Scientist: This site on the DUF1573 domain-containing protein from Capnocytophaga canis mixes hydrophobic side chains with charged groups and exposed backbone. How does a nanobody cover the greasy parts while satisfying the polar ones?

The target is: MSYKYFLIFLFLLISCQEKKTKTGSVKQASRSVEYEVSEGVLEPKRNRIKIQNVKKGERLVQRFILSNTGTEMVRILGNDASCNCTEVLISKKEIQPTDTISVQMIIETSDKEVGNHNVNTVLTTNGKQKFYNLEIDFTVVTND

The starting nanobody is: EVQLVESGGGLVQAGGSLRLSCVASGIKGSKSRLAWYRQPPGNERDWVATIFSSLGMAADSVKGRFTVSRDNAKNTLYLQMNSLEPEDTATYYCWDVRSEIWGQGTLVTVSS

Co-folded model of the target and the binder:
């Protein structure tokens, strides 16, 4: 029996024991992954933007700026946009004290009828404030 | 149009368990973002726990004792409360972050 097959066989046995140990730790499978809470404070410069005279089919690109005014790092855990028409781009997920981030919202308006609309995204963070609702109100008008 | 209905509160002895439910209705086209808060008697409303995707986050005071879970098909947020202590006595509220609507709350009383 060559070294090659012996090492592979030993590696497989170790993997099986480790999997059995991990499986035998059923308590780990029942645990959810939890993030550490931070005392950091994210403050948006603004949380609502209003846009007039949007032509149907126009792509809207808007940016929100948030600053960490606290003393600890804040992590953005994720975001949820209100519609599939919206793409959200976040400049970074870990914001050190005194640092800033930008949240860019890109809205496709081809399926939006004439009139008033609201789209938003909810940011979820581990900071002192857990949730941020960033909103864009816009009015779609007829094309010339 | 958004409505939140909490249930499952009651009187329980210290060391006991309760499971709270928050059923959301009137939410169109997107998933609700629900969170648990609580208001102890004579105190301010404090955040308790939330779930994002499959990842939970809980206040330090309840970490390891409370577990949050979600049923997306039923638009329902759950709070499993174990090893309850008298200081967990509060009215428990569900919050929909997107609509900024509160439920009416469910009272939990933990006796020693």
């Amino acid at each position: 029996m060559s070294y090659k097959y012996f090492l592979i066989f030993l590696f497989l046995l170790i993997s099986c024991q480790e999997k059995k140990t991990k499986t035998g730790s059923v308590k780990q499978a029942s645990r959810s992954v939890e993030y550490e809470v931070s005392e950091g404070v994210l403050e948006p410069k603004r949380n609502r933007i209003k846009i007039q005279n949007v032509k149907k089919g126009e792509r809207l690109v808007q940016r929100f700026i948030l600053s960490n005014t606290g003393t600890e790092m804040v992590r953005i855990l994720g975001n949820d946009a209100s519609c599939n028409c919206t793409e959200v781009l976040i400049s970074k997920k870990e914001i050190q004290p005194t640092d800033t981030i930008s949240v860019q919202m890109i809205i496709e308006t081809s399926d939006k009828e004439v009139g008033n609309h609201n789209v938003n995204t909810v940011l979820t963070t581990n900071g002192k404030q857990k949730f941020y609702n960033l909103e864009i109100d816009f009015t779609v008008v007829t094309n010339d | 149009e958004v409505q939140l209905v909490e249930s499952g509160g009651g009187l329980v002895q210290a060391g006991g368990s309760l499971r709270l439910s928050c059923v959301a209705s009137g939410i169109k086209g997107s998933k609700s973002r629900l969170a648990w808060y609580r208001q102890p008697p004579g105190n301010e409303r404090d955040w308790v726990a939330t779930i994002f995707s499959s990842l939970g986050m809980a206040a330090d005071s309840v970490k390891g004792r409370f577990t949050v879970s979600r049923d997306n098909a039923k638009n329902t947020l759950y709070l499993q409360m174990n090893s309850l202590e008298p200081e967990d006595t509060a009215t428990y509220y569900c919050w929909d972050v997107r609509s900024e609507i509160w439920g009416q709350g469910t009272l939990v009383t933990v006796s020693s």

Colleague: Everything we can say here about structure and binding comes from computation, not measurement. Numbering runs sequentially along each chain, not by an antibody scheme.

Scientist: What do M57W in CDR2 and R98G in CDR3 do?

Colleague: Predicted affinity falls sharply, and no reliable binding mode emerges. In the parent sequence, M57 rests against target V37, L77, N126 and K130, while R98 hydrogen-bonds to target N120 and the D80 backbone. Either the added bulk or the missing arginine could be responsible.

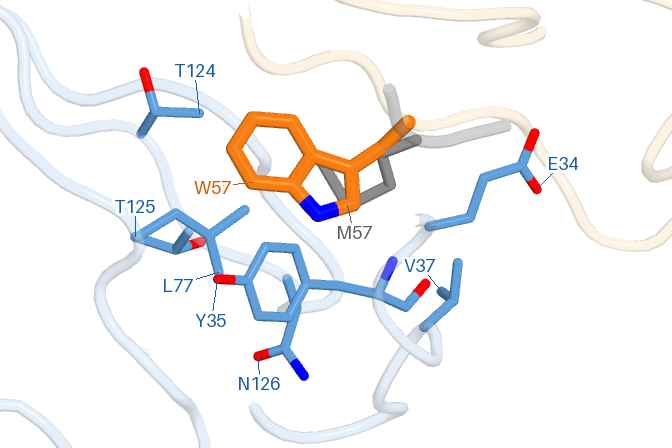
M57W is overlaid on the parent pose near target V37, L77 and N126, with the old side chain gray, the new orange and target residues blue. Here and below, any dashes link polar atoms that lie close in one sampled model; a bond that most other predictions lack is treated as absent in the text.

Scientist: And R33E in CDR1 with T50K in CDR2?

Colleague: Predicted affinity is much lower, with no dependable pose. R33 forms a salt bridge with target D80, and both original residues touch target F131. Glutamate may repel D80, while lysine may bury a charge against the ring.

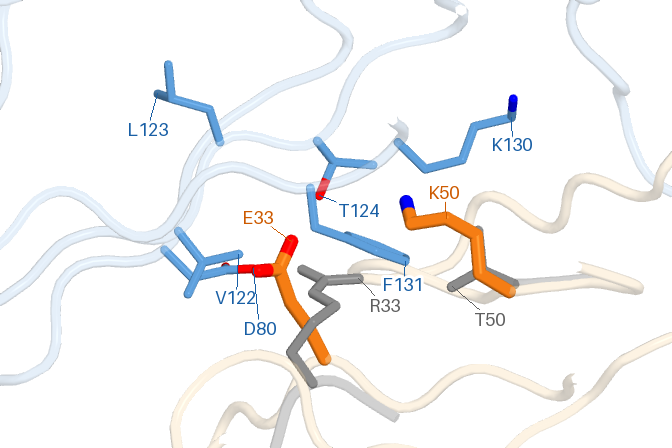
R33E and T50K are overlaid on the parent pose near target D80 and F131.

Scientist: What about R33K with A58L in CDR2?

Colleague: Predicted affinity rises greatly, and this becomes the parent sequence. K33 loses the salt bridge but still touches target F131. Where A58 only grazes the target, L58 makes a backbone hydrogen bond to its Y35. Binder W47 gains target Y35 and F131, and binder G56 adds backbone pairing with target R31. Better seating of CDR2 may outweigh a few lost contacts, though neither substitution can be credited alone.

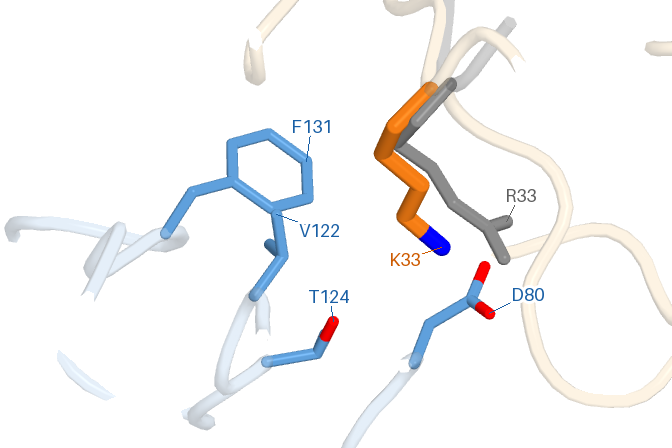
R33K appears near target D80 and F131, with the earlier binder overlaid on the new pose.

Scientist: How do G56R and R98Q fare?

Colleague: Predicted affinity falls steeply, and the binder has no convincing placement. G56 pairs with the backbone of target R31 and V33, where arginine may fit poorly. Glutamine can hydrogen-bond, but lacks the reach and charge that R98 offers target D80.

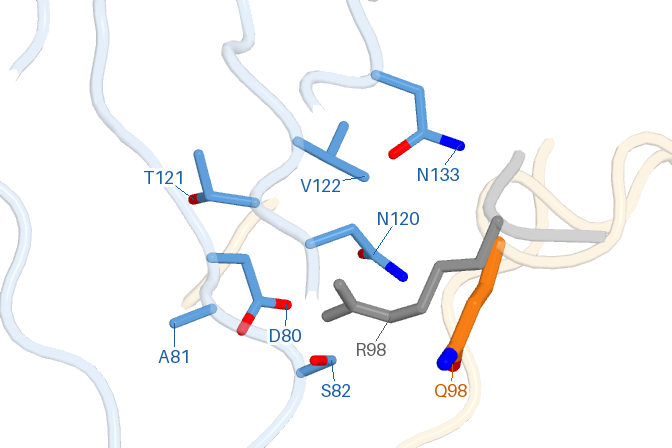
R98Q is overlaid on the parent pose near target D80, A81 and N120.

Scientist: Suppose CDR1 takes G29L and K33F.

Colleague: Predicted affinity is higher, and both substitutions join the parent sequence. Position 29 has no stable contact before or after. F33 extends lysine's contact with target F131 to V122 and D80, suggesting that the ring covers this patch better, although its effect is not isolated. Binder K63 also gains a salt bridge with target E34, while R98 loses a hydrogen bond to the target's A81 backbone.

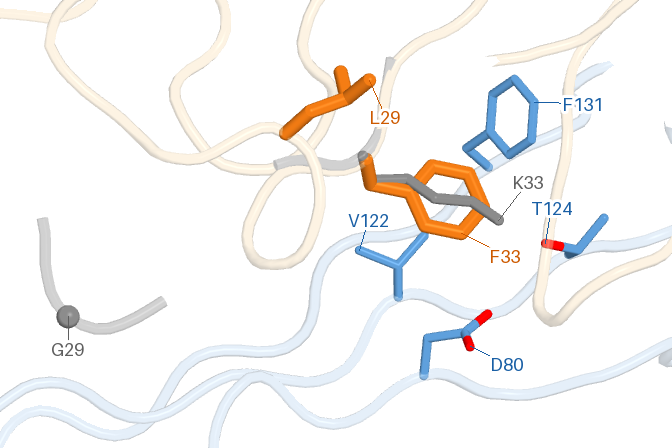
K33F and G29L are shown with target D80, V122 and F131.

Scientist: What comes of a round with K28T and S54K?

Colleague: Predicted affinity is essentially unchanged, so the parent sequence stays. Position 28 in CDR1 makes no lasting contact either way. In CDR2, lysine replaces an unengaged serine and merely brushes target R31.

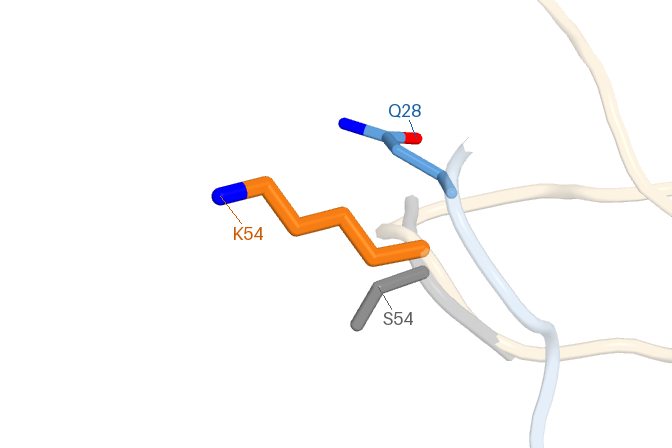
S54K is shown with target Q28.

Scientist: And S54K paired with S30G in the binder's CDR1?

Colleague: Predicted affinity holds about level, and neither is kept. Binder position 30 remains unengaged, and K54 only skims the target's S30. These positions seem peripheral.

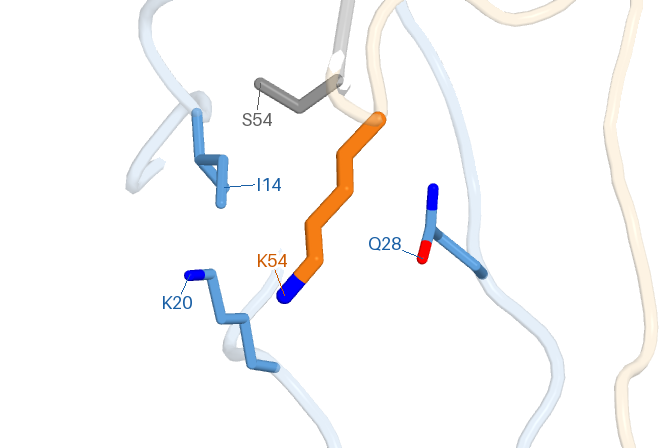
S54K is shown with target I14, K20 and Q28.

Scientist: What happens with F33M and G56Q?

Colleague: Predicted affinity is far lower. M33 keeps target V122 and F131 but loses D80. Q56 retains the backbone pairing and even adds a hydrogen bond to the target's S30 backbone. However, binder W47 and L58 lose target Y35, and K63 loses its salt bridge. One new bond apparently cannot repay those losses.

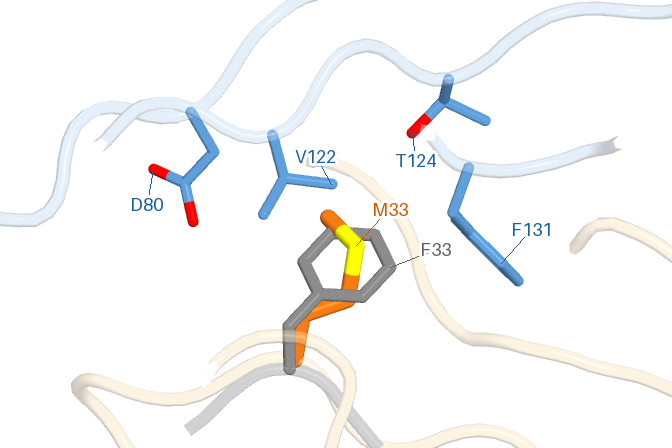
F33M is shown with target D80, V122 and F131.

Scientist: How about L55R in CDR2 with R98W?

Colleague: Predicted affinity falls heavily, leaving no trustworthy pose. L55 lies against target R31 and V33, so arginine there could meet a like charge. Tryptophan probably cannot reproduce R98's hydrogen bonds to target D80 and N120.

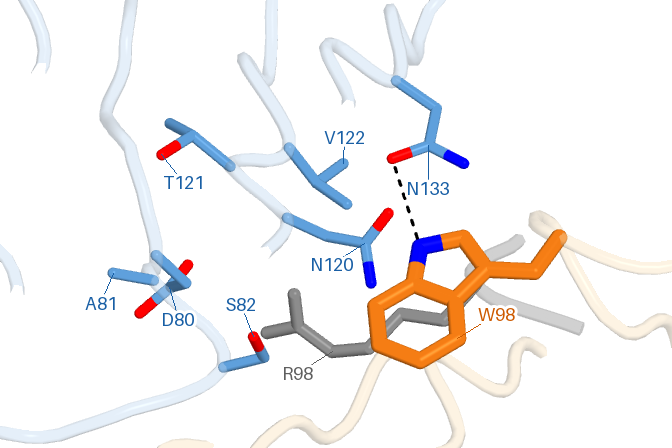
R98W is shown with target D80, S82 and N120.

Scientist: And L58Y with R98D?

Colleague: Predicted affinity is again much lower, without a settled pose. Aspartate replaces a long positive side chain with a short negative one near target D80, a likely repulsion. L58 bonds to target Y35 through its backbone, which tyrosine could also do, so that substitution's share is unclear.

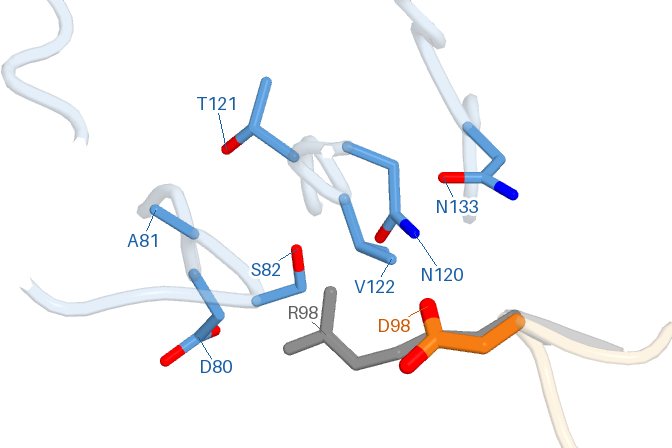
R98D is overlaid on the parent pose near target D80, N120 and N133.

Scientist: What do M57Y and L58A give?

Colleague: A large fall in predicted affinity. Y57 keeps methionine's contacts with target V33, Y35 and L77 but loses T124. A58 retains the backbone bond to target Y35, so that bond does not require leucine. Flexible methionine may fit better than a rigid ring, but the contacts hardly explain so large a fall.

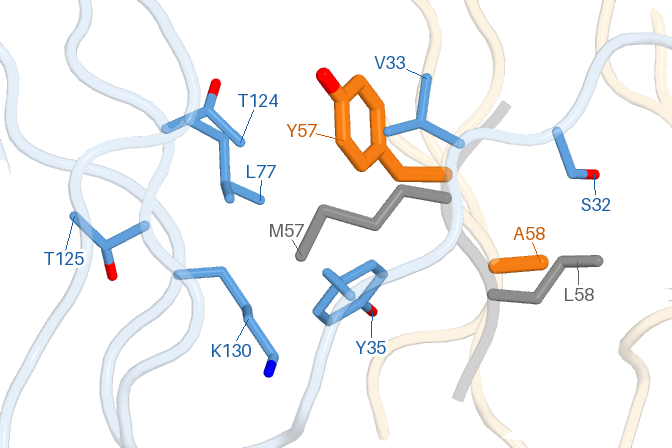
M57Y and L58A are shown with target V33, Y35, L77 and T124.

Scientist: What about T50Y with S54M?

Colleague: Predicted affinity is lower. Position 54 stays unengaged, while Y50 keeps threonine's contact with target F131 and adds T124. The pose shifts, with binder F52 losing target L77 and T124, and W47 losing target Y35. The larger side chain may displace its neighbors.

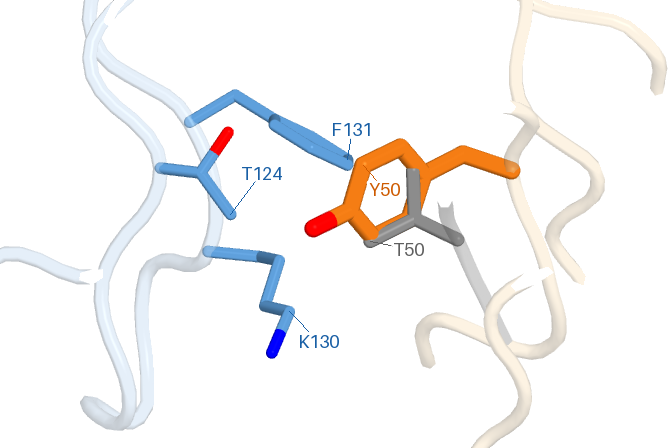
T50Y is shown with target T124, K130 and F131.

Scientist: How does a round of F33N and L55G turn out?

Colleague: Predicted affinity falls a long way. N33 gives up phenylalanine's packing and only grazes target N120 and V122, while G55 loses leucine's hold on target R31 and V33. The binder shifts, its W95 meeting target F131 as its A35 leaves. Removing hydrophobic surface at both positions probably loosens the fit.

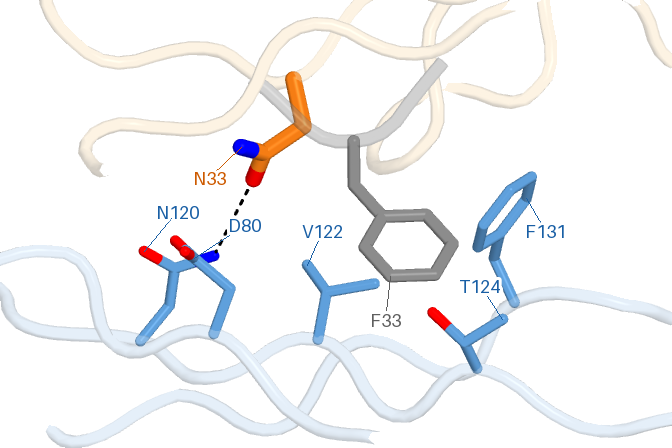
F33N is shown with target N120, V122 and F131.

Scientist: And F33Y with G56N?

Colleague: Predicted affinity is far lower. Y33 gains a hydrogen bond to target D80 but loses F131. N56 touches target S32 in place of glycine's backbone pairing. In the shifted pose, binder Y37 and W47 also lose target F131. Either substitution could drive that rearrangement.

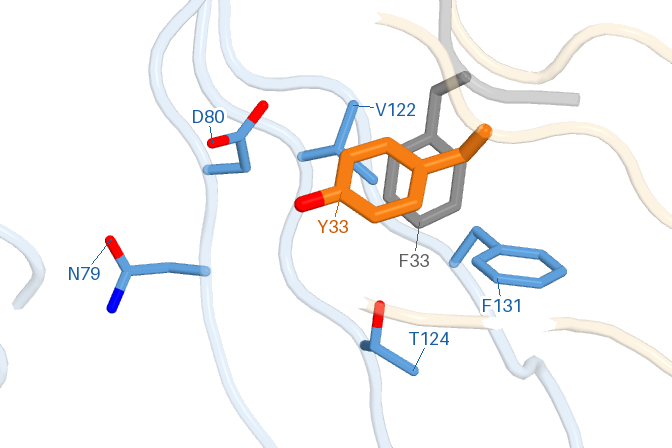
F33Y is shown with target D80, V122 and F131.

Scientist: What follows from F33W and R98I?

Colleague: Predicted affinity falls sharply. Like tyrosine, W33 hydrogen-bonds to target D80 and loses F131, so aromatic rings seem not to be interchangeable here. I98 only brushes target N120, V122 and N133, with none of arginine's hydrogen bonds.

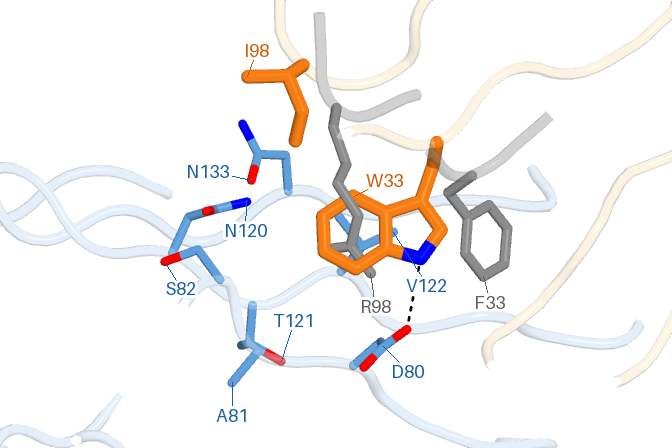
R98I and F33W are shown with target D80, N120, V122 and N133.

Scientist: And T50L with R98G?

Colleague: Predicted affinity is much lower, and the pose is unresolved. Glycine removes the side chain that reaches target D80, S82, N120 and V122. Leucine might crowd target F131 where threonine fits, but its contribution cannot be separated.

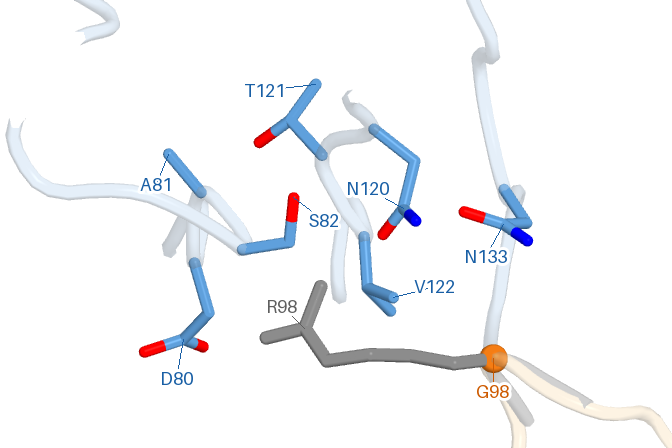
R98G is overlaid on the parent pose near target D80, S82, N120 and V122.

Scientist: Which design comes out best overall?

Colleague: The one carrying G29L, R33F (by way of lysine) and A58L. Its predicted affinity is far higher than the starting design's, and its interface is modelled with confidence.

Its sequence is: EVQLVESGGGLVQAGGSLRLSCVASGIKLSKSFLAWYRQPPGNERDWVATIFSSLGMLADSVKGRFTVSRDNAKNTLYLQMNSLEPEDTATYYCWDVRSEIWGQGTLVTVSS

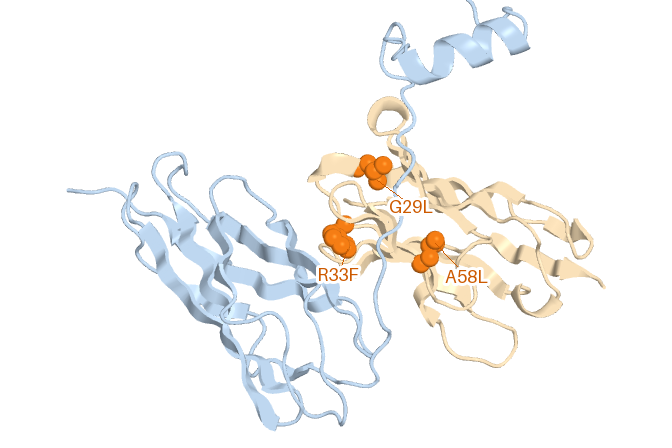
The final complex shows the target in pale blue and the binder in pale orange, with the G29L, R33F and A58L side chains as orange spheres.

Scientist: So what does this target want from a binder?

Colleague: The predictions favor surrounding target F131 with binder F33, A35, Y37, W47, a compact T50 and V97. In CDR2, they favor hydrophobic F52, L55 and M57 across target V33, L77 and T124, with G56 and L58 making backbone bonds to the target's R31 to Y35 stretch. In CDR3, they favor arginine at 98, reaching target N120 and the D80 backbone.

They argue against replacing binder G56 or R98, enlarging position 50, putting large rings at 57, or trading contact with target F131 for a hydrogen bond. Because the substitutions come in pairs, each of these preferences remains an inference.